The target is a thermonuclease family protein from Pseudomonas: MTLKRSLTILLLCTSFGGPLIAWSADNFRGVTVAVLDGDTVEVLTDQHEQRRIRLAGIDAPEKSQAYGQRSKQNLASMVAGKLVDVVDHGRDQYGRTVGSLSVGGLDVNAEQVKAGYAWAYTRYNRDSKLAALEENARRRHVGLWRDSKPIAPWEYRHSK

The starting binder is a nanobody: EVQLQASGGGLVQAGGSLRLSCAASGSISSIFLMAWYRQSPGKERELVAKSLGELKYYADSVKGRFTISNDAAKNTVDLQMNSLKPEDTAVYYCNAYVNSDIFAPPGIEEVWGQGTQVTVSS

Predicted complex (target, then binder):
């Protein structure tokens, strides 16, 4: 008579056991201590940790590529030496935090695309805001879109 | 090398005030964090106050009595200590995280100053 509830409770407990760790959801604050290129920075966190951040959803020209230095300089103008908020999307295979940066509410990832200093790029292409910002930058011929045939960073990396 | 020099310690009666100063010198391109720690005999060193960009932190035991301020032009951080209590008696140390440009590539260096004694008599 009522013994079936015990088996149902055990099955529910086991079904919640796996995905409880939100190890990618820890947002943090820090100061930008280095700008490495147009989509990579280092942050000294408020816990005194040094974290390397890869800007999520964008791909900037490589340092040796056309517009690479301008892309880096544009990022530095927004974030260097400043307090930043980081939304942590998890780590990549190199141990970098894949993240969204903001300074005083300014979306830094979006600003790099808007100014024409990064492509909207993800292998999974889930961010229509970034794609729209890139299309607008292309029409306005800003930043790297001044070139009629700019080379994408992922194409540049393959030519090496 | 980057060096930190702490000053302004001394003897003061309870209820009094002191101002500590920490000056950073050497090959510094940027200062990212400056902090004050203290250590009483028989206790572990504890964070008193820090400045990280515009963000300021204070230990609960000093909040409302102590104020951290920094002068980026002089590479200094000061700790204004008001309403001092005997339990504030400790050696006070300054600490900084700086970008030293003598390394290739440049990188963050954590630096500690010499302590300065603060003694609060009852």
């Amino acid at each position: 008579m009522t013994l079936k509830r015990s088996l149902t409770i055990l099955l529910l407990c086991t079904s919640f056991g796996g995905p409880l760790i939100a190890w990618s959801a820890d947002n943090f604050r820090g100061v930008t201590v280095a700008v490495l290129d147009g989509d990579t920075v280092e942050v000294l966190t408020d816990q005194h940790e040094q974290r390397r951040i890869r800007l999520a959803g964008i791909d900037a020209p490589e340092k040796s590529q056309a517009y690479g230095q301008r892309s880096k300089q544009n990022l530095a103008s927004m974030v260097a030496g400043k307090l930043v908020d980081v939304v942590d999307h998890g780590r990549d295979q190199y141990g970098r935090t894949v993240g969204s940066l903001s300074v005083g509410g300014l979306d830094v990832n979006a600003e790099q695309v808007k100014a024409g200093y990064a492509w909207a790029y993800t292998r999974y292409n889930r961010d229509s805001k970034l794609a729209a910002l890139e299309e607008n930058a292309r029409r306005r011929h800003v930043g790297l879109w001044r070139d009629s045939k700019p080379i994408a960073p992922w194409e540049y990396r393959h030519s090496k | 090398e980057v060096q930190l020099q702490a000053s302004g310690g001394g003897l003061v009666q309870a209820g009094g005030s002191l101002r500590l100063s920490c000056a950073a010198s050497g090959s510094i391109s940027s200062i990212f964090l400056m902090a004050w720690y203290r250590q009483s005999p028989g206790k572990e060193r504890e964070l008193v106050a820090k400045s990280l960009g515009e963000l300021k932190y204070y230990a609960d035991s000093v909040k409302g009595r102590f104020t951290i301020s920094n002068d980026a032009a002089k590479n200094t951080v000061d700790l204004q200590m008001n309403s001092l209590k005997p339990e504030d008696t400790a050696v006070y140390y300054c600490n900084a995280y700086v970008n030293s440009d003598i390394f290739a590539p440049p990188g963050i260096e954590e630096v500690w100053g010499q302590g300065t004694q603060v003694t609060v008599s009852s």

The site lies mostly on target strands carrying Val31, Val33, Val35, Leu44, His48 and Leu83, bordered by loop residues Asp46 and Ala80 and a helical patch at Lys72 and Ala76. Both chains are numbered sequentially, without antibody numbering. Every structure and every change in binding described here is computed, not measured. Each design mutates the parent sequence, meaning the best binder so far.

Imagine a binder that differs from the starting sequence only by Gly53Val and Ile108Val. How would its affinity compare? It is predicted to be higher, and both mutations are kept. In CDR2, Gly53 only grazes target Val31, whereas valine rests against target Val31 and Leu83, plausibly filling a hydrophobic gap. In CDR3, the smaller Val108 still reaches target Val33 and Gln50, while Asn99 and Ile102 gain hydrogen bonds to the target backbone.

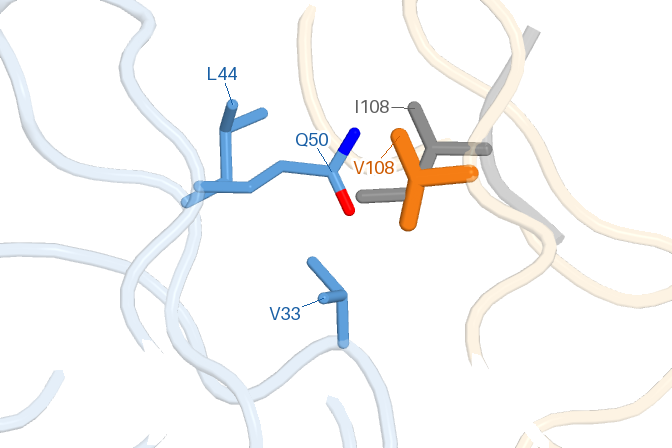
Ile108Val beside target Val33, Leu44 and Gln50, with the old side chain gray, the new one orange and the target blue. Dashes in these pictures mark polar contacts in a single prediction; only those that persist from model to model count as bonds in the text.

If Ser30Arg, Leu52Met, Tyr57Ser and Ala104Asn went in, would the complex be more or less stable? The model says more stable, and all four carry forward. In CDR1, Arg30 hydrogen-bonds to the backbone of target Gly81, where serine made no lasting contact. Flexible Met52 keeps leucine's partners, target Val31, Asp46 and Leu83, and adds Gly30. Ser57 and Asn104 stay clear of the target, so the first two mutations are the likelier contributors.

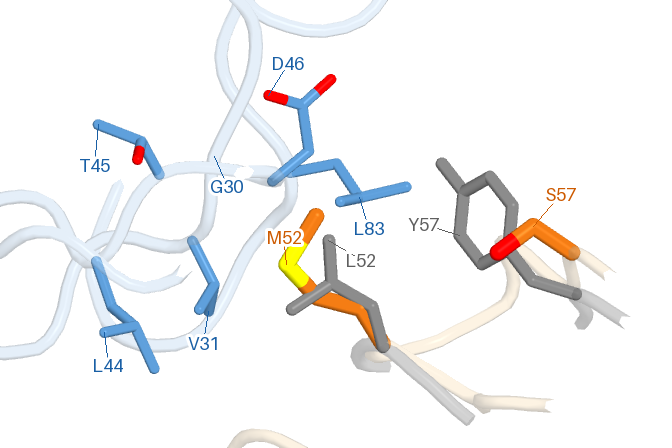
Leu52Met and Tyr57Ser, with target Gly30, Val31, Asp46 and Leu83.

What would you expect Ile102Leu and Pro105Thr to do to binding? Probably very little, by the prediction, and the parent sequence stays. These CDR3 positions give up contacts with target Val33 and Ala80, and with target Ala34, respectively. Those contacts appear dispensable here.

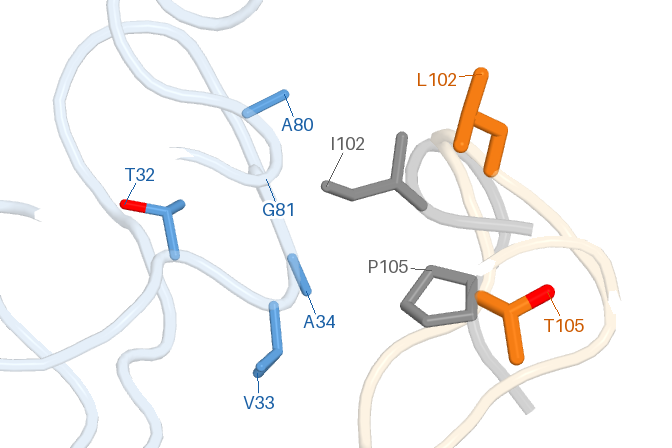
Ile102Leu and Pro105Thr near target Val33, Ala34 and Ala80.

How would affinity compare with Leu33Tyr, Val53Ala, Ile102Val and Phe103Gly? Predicted affinity is far lower, so none is kept. Binder Tyr33 hydrogen-bonds to target His48 but loses leucine's contact with Leu44, and binder Lys50 loses its own bond to that histidine. Ala53 falls short of target Val31, Val102 disengages, and Gly103 abandons target Lys72 and Ala76. Smaller side chains probably leave too much surface uncovered.

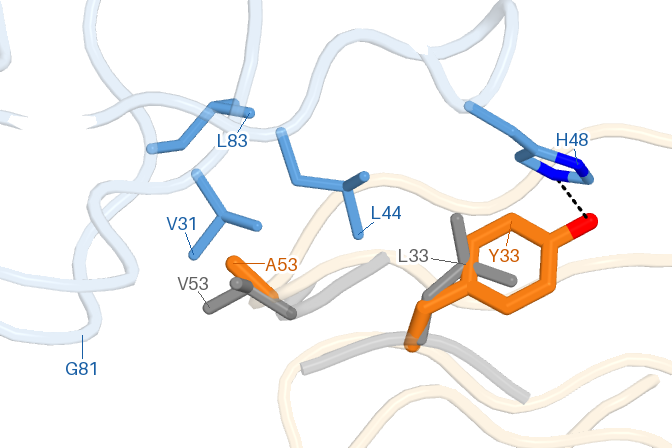
Val53Ala and Leu33Tyr with target Val31, Leu44, His48 and Leu83.

Would Arg30Tyr, Leu33Tyr, Lys50Trp and Val108Ile make the complex more or less stable? Much less stable, as modelled, and the parent sequence stands. Lys50 hydrogen-bonds to target His48 and the Asp46 backbone, whereas bulky tryptophan only brushes them. Tyr30 loses arginine's bond to target Gly81, and Tyr33 again lets go of target Leu44. Ile108 reaches that leucine, apparently without compensating.

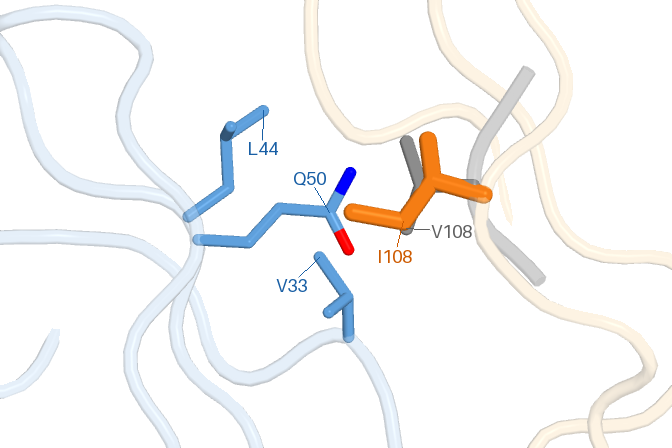
Val108Ile beside target Val33, Leu44 and Gln50.

What might Met52Leu, Glu54Gly, Lys56Ile and Gly107Ala do to binding? They are predicted to weaken it sharply and are dropped. Leu52 touches the same residues as methionine, Ile56 touches nothing, and Ala107 skims target Val33. Gly54 loses glutamate's contact with target Leu83 and may loosen CDR2, while binder Leu33 slips off target Leu44. These modest changes do not fully explain so large a fall.

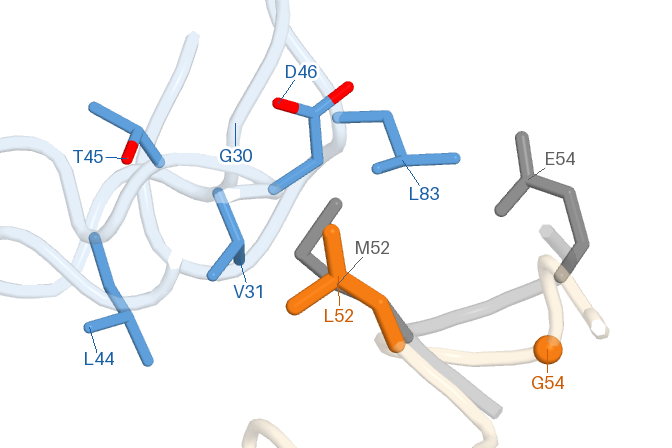
Met52Leu and Glu54Gly with target Gly30, Val31, Asp46 and Leu83.

Picture the parent sequence with Leu33Phe, Tyr97Gln and Pro105Phe. Where would its affinity lie? Far lower, by computation, so the design is set aside. Binder Leu33 and Tyr97 both lie against target Leu44 and His48, and Pro105 meets target Ala34. Replacing both partners of the Leu44 patch may be disruptive, but the variant cannot be placed reliably enough to tell.

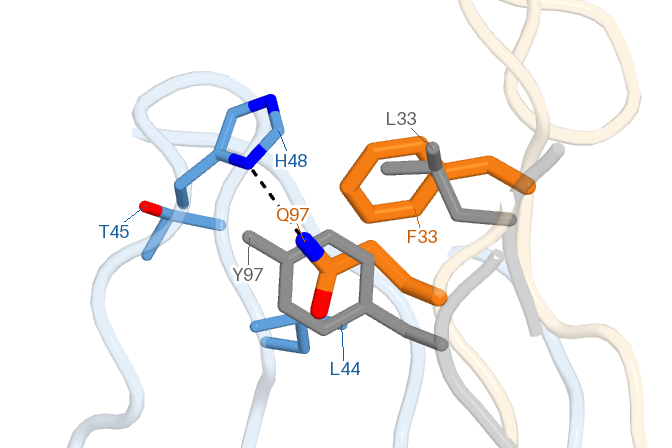
Tyr97Gln and Leu33Phe with target Leu44, Thr45 and His48.

With Arg30Ser, Leu33Phe and Asn99Gly, would the complex gain or lose stability? It is predicted to lose a great deal, and nothing carries forward. Ser30 no longer reaches target Gly81, and position 99 has no steady contact before or after. Phe33 touches target His48 but not Leu44, and the bond from binder Lys50 to the histidine disappears, suggesting that a ring fits this corner poorly.

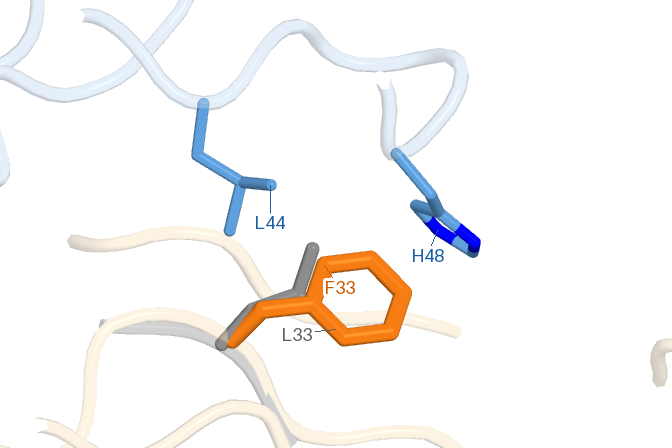
Leu33Phe beside target Leu44 and His48.

What would you expect from Leu33Met, Lys50Ile and Ile102Tyr? Much weaker predicted binding, which leaves the parent sequence in place. Isoleucine cannot supply lysine's side-chain hydrogen bonds at target Asp46 and His48. The other mutations replace branched side chains lying on target Leu44 and Val33. The modelled pose is too uncertain to reveal new contacts.

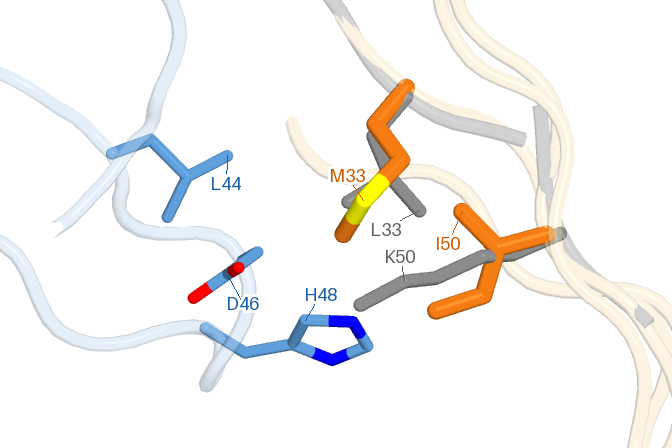
Lys50Ile and Leu33Met, laid onto the parent's pose beside target Leu44, Asp46 and His48.

How would a version with Arg30Thr, Leu33Tyr, Met52Lys and Glu54Trp compare? Its computed affinity is far lower, and it is discarded. Lysine would bring charge to methionine's largely nonpolar seat on target Val31 and Leu83, while threonine is probably too short for target Gly81. With no trustworthy pose, these explanations remain tentative.

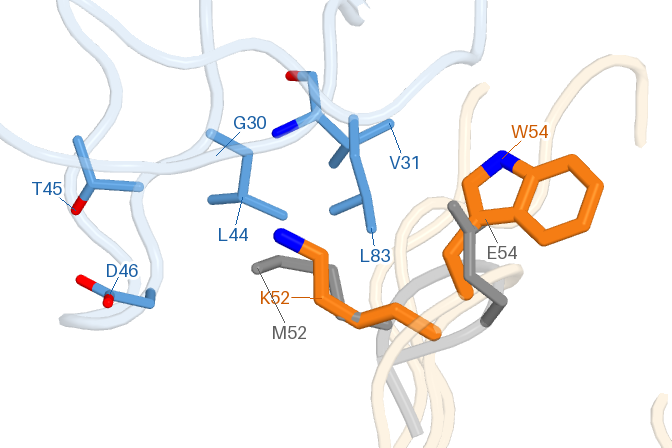
Met52Lys and Glu54Trp, laid onto the parent's pose near target Val31, Asp46 and Leu83.

If Arg30Pro, Phe32Leu, Val53Leu and Val108Pro went in, how would stability change? It falls steeply in the model, so the parent sequence remains. Pro30 leaves target Gly81, Leu32 keeps target Val33 but loses Val31, and Pro108 loses target Gln50. Leu53 adds target Lys82, but binder Glu54 comes away from target Leu83. The prolines may also distort their loops.

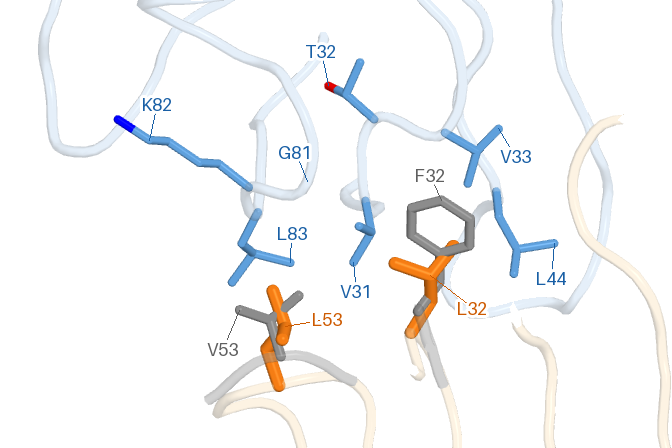
Val53Leu and Phe32Leu with target Val31, Val33, Lys82 and Leu83.

What should Phe32Arg, Lys50Glu, Ile102Pro and Pro105Ala do to binding? They are predicted to weaken it and are not kept. Arg32 still lies on target Val31 and Val33 but brings charge to a greasy surface. Glu50 keeps a bond to target His48 and loses the one to the Asp46 backbone, perhaps repelled by that acidic residue. Positions 102 and 105 both disengage.

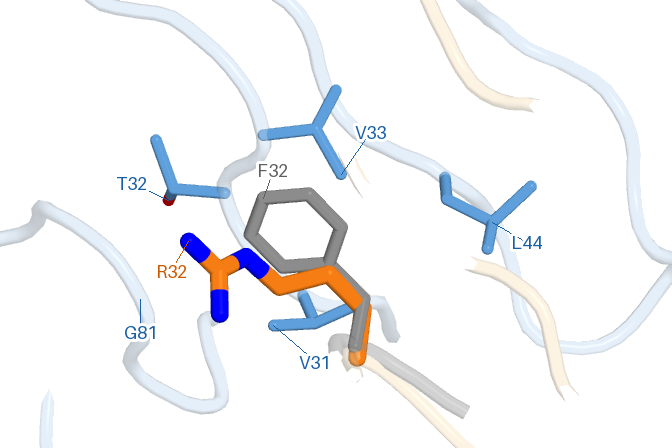
Phe32Arg over target Val31, Thr32 and Val33.

Imagine adding Lys56Ile, Pro106Ser and Gly107Ala. How would affinity compare? It is predicted to be higher, and this becomes the parent sequence. None of these positions holds a target contact before or after, yet binder Arg30 gains a backbone hydrogen bond and packing at target Ala80, and binder Phe32 reaches target Gly81. The benefit is presumably indirect, perhaps through loop shape. It also casts suspicion on Met52Leu or Glu54Gly in the earlier design that shared Lys56Ile and Gly107Ala.

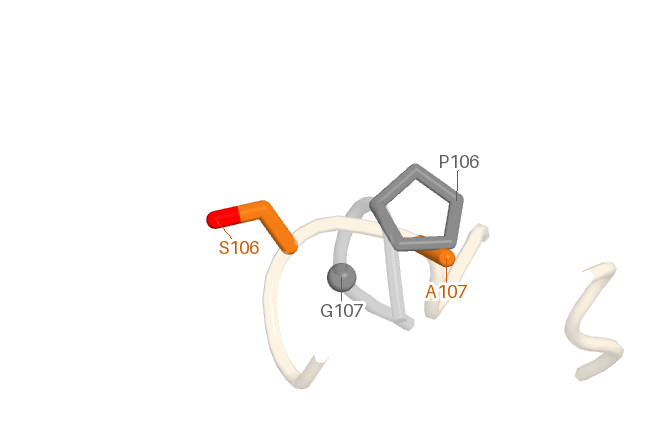
Pro106Ser and Gly107Ala, with no target residue close enough to draw.

Would Leu33Tyr and Val53Ile leave the complex more or less stable? Far less stable, by prediction, so neither is kept. Ile53 retains valine's contacts with target Val31 and Leu83. Tyr33 gains a hydrogen bond to target His48, but binder Lys50 again loses its own, and binder Arg30 loses its bond to target Ala80. Tyrosine is the likelier cause, though it is never tested alone.

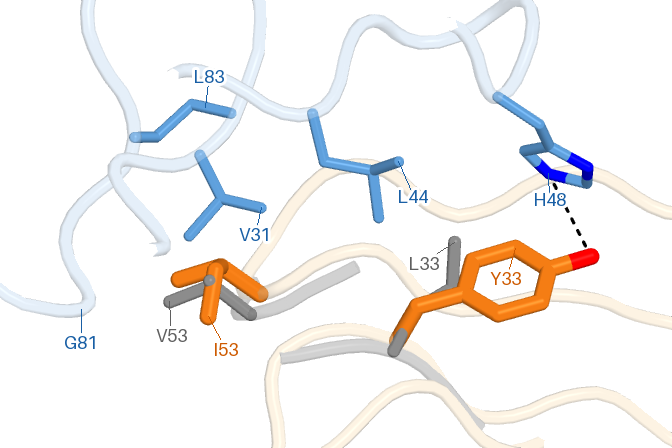
Val53Ile and Leu33Tyr with target Val31, Leu44, His48 and Leu83.

What would you expect Phe32Tyr, Lys50Arg, Asn99Leu and Pro105Ser to do? Predicted binding weakens greatly, and the parent sequence holds. Arg50 preserves lysine's hydrogen bonds. Nonpolar Leu99 loses asparagine's bond to the target Val33 backbone, while Tyr32 gains one there but leaves target Gly81. Ser105 releases target Leu36, and binder Arg30 leaves target Ala80. The scattered losses seem to outweigh the new bond.

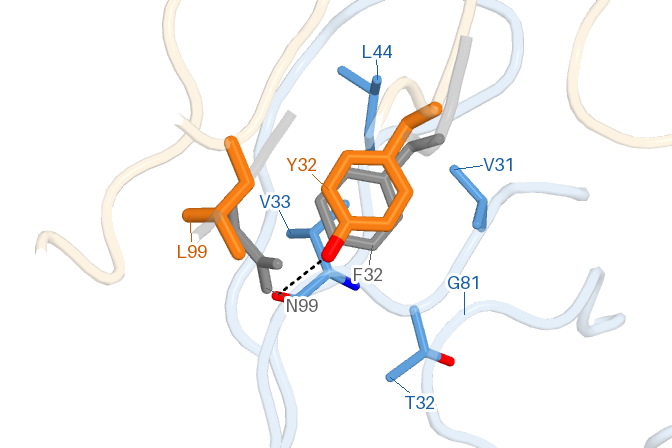
Phe32Tyr and Asn99Leu near target Val31, Val33 and Gly81.

The best design, predicted to bind far better than the starting nanobody, carries Ser30Arg, Leu52Met, Gly53Val, Lys56Ile, Tyr57Ser, Ala104Asn, Pro106Ser, Gly107Ala and Ile108Val: EVQLQASGGGLVQAGGSLRLSCAASGSISRIFLMAWYRQSPGKERELVAKSMVELISYADSVKGRFTISNDAAKNTVDLQMNSLKPEDTAVYYCNAYVNSDIFNPSAVEEVWGQGTQVTVSS

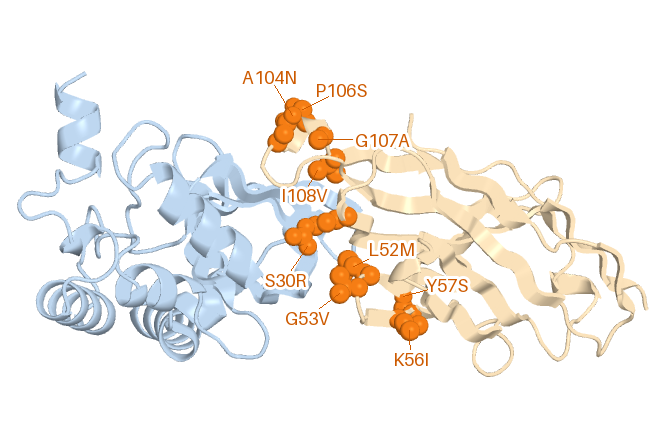
The final complex, with the target pale blue, the binder pale orange and side chains that differ from the start as orange spheres.

The predictions favor nonpolar cover for target Val31, Val33 and Leu83, supplied by binder Phe32, Met52, Val53, Leu55 and Val108, with Glu54 alongside. Around target His48 they favor binder Leu33 and Tyr97 for packing and Lys50 for hydrogen bonds. Binder Arg30 and Asn99 offer polar groups to exposed target backbone, while Phe103 covers target Val35, Lys72 and Ala76. Binder positions 102 and 105 show some tolerance.

Because mutations come in groups, individual blame is uncertain. Still, the predictions argue against replacing binder Leu33, especially with a ring, replacing Lys50, or putting charge at binder positions 32 and 52.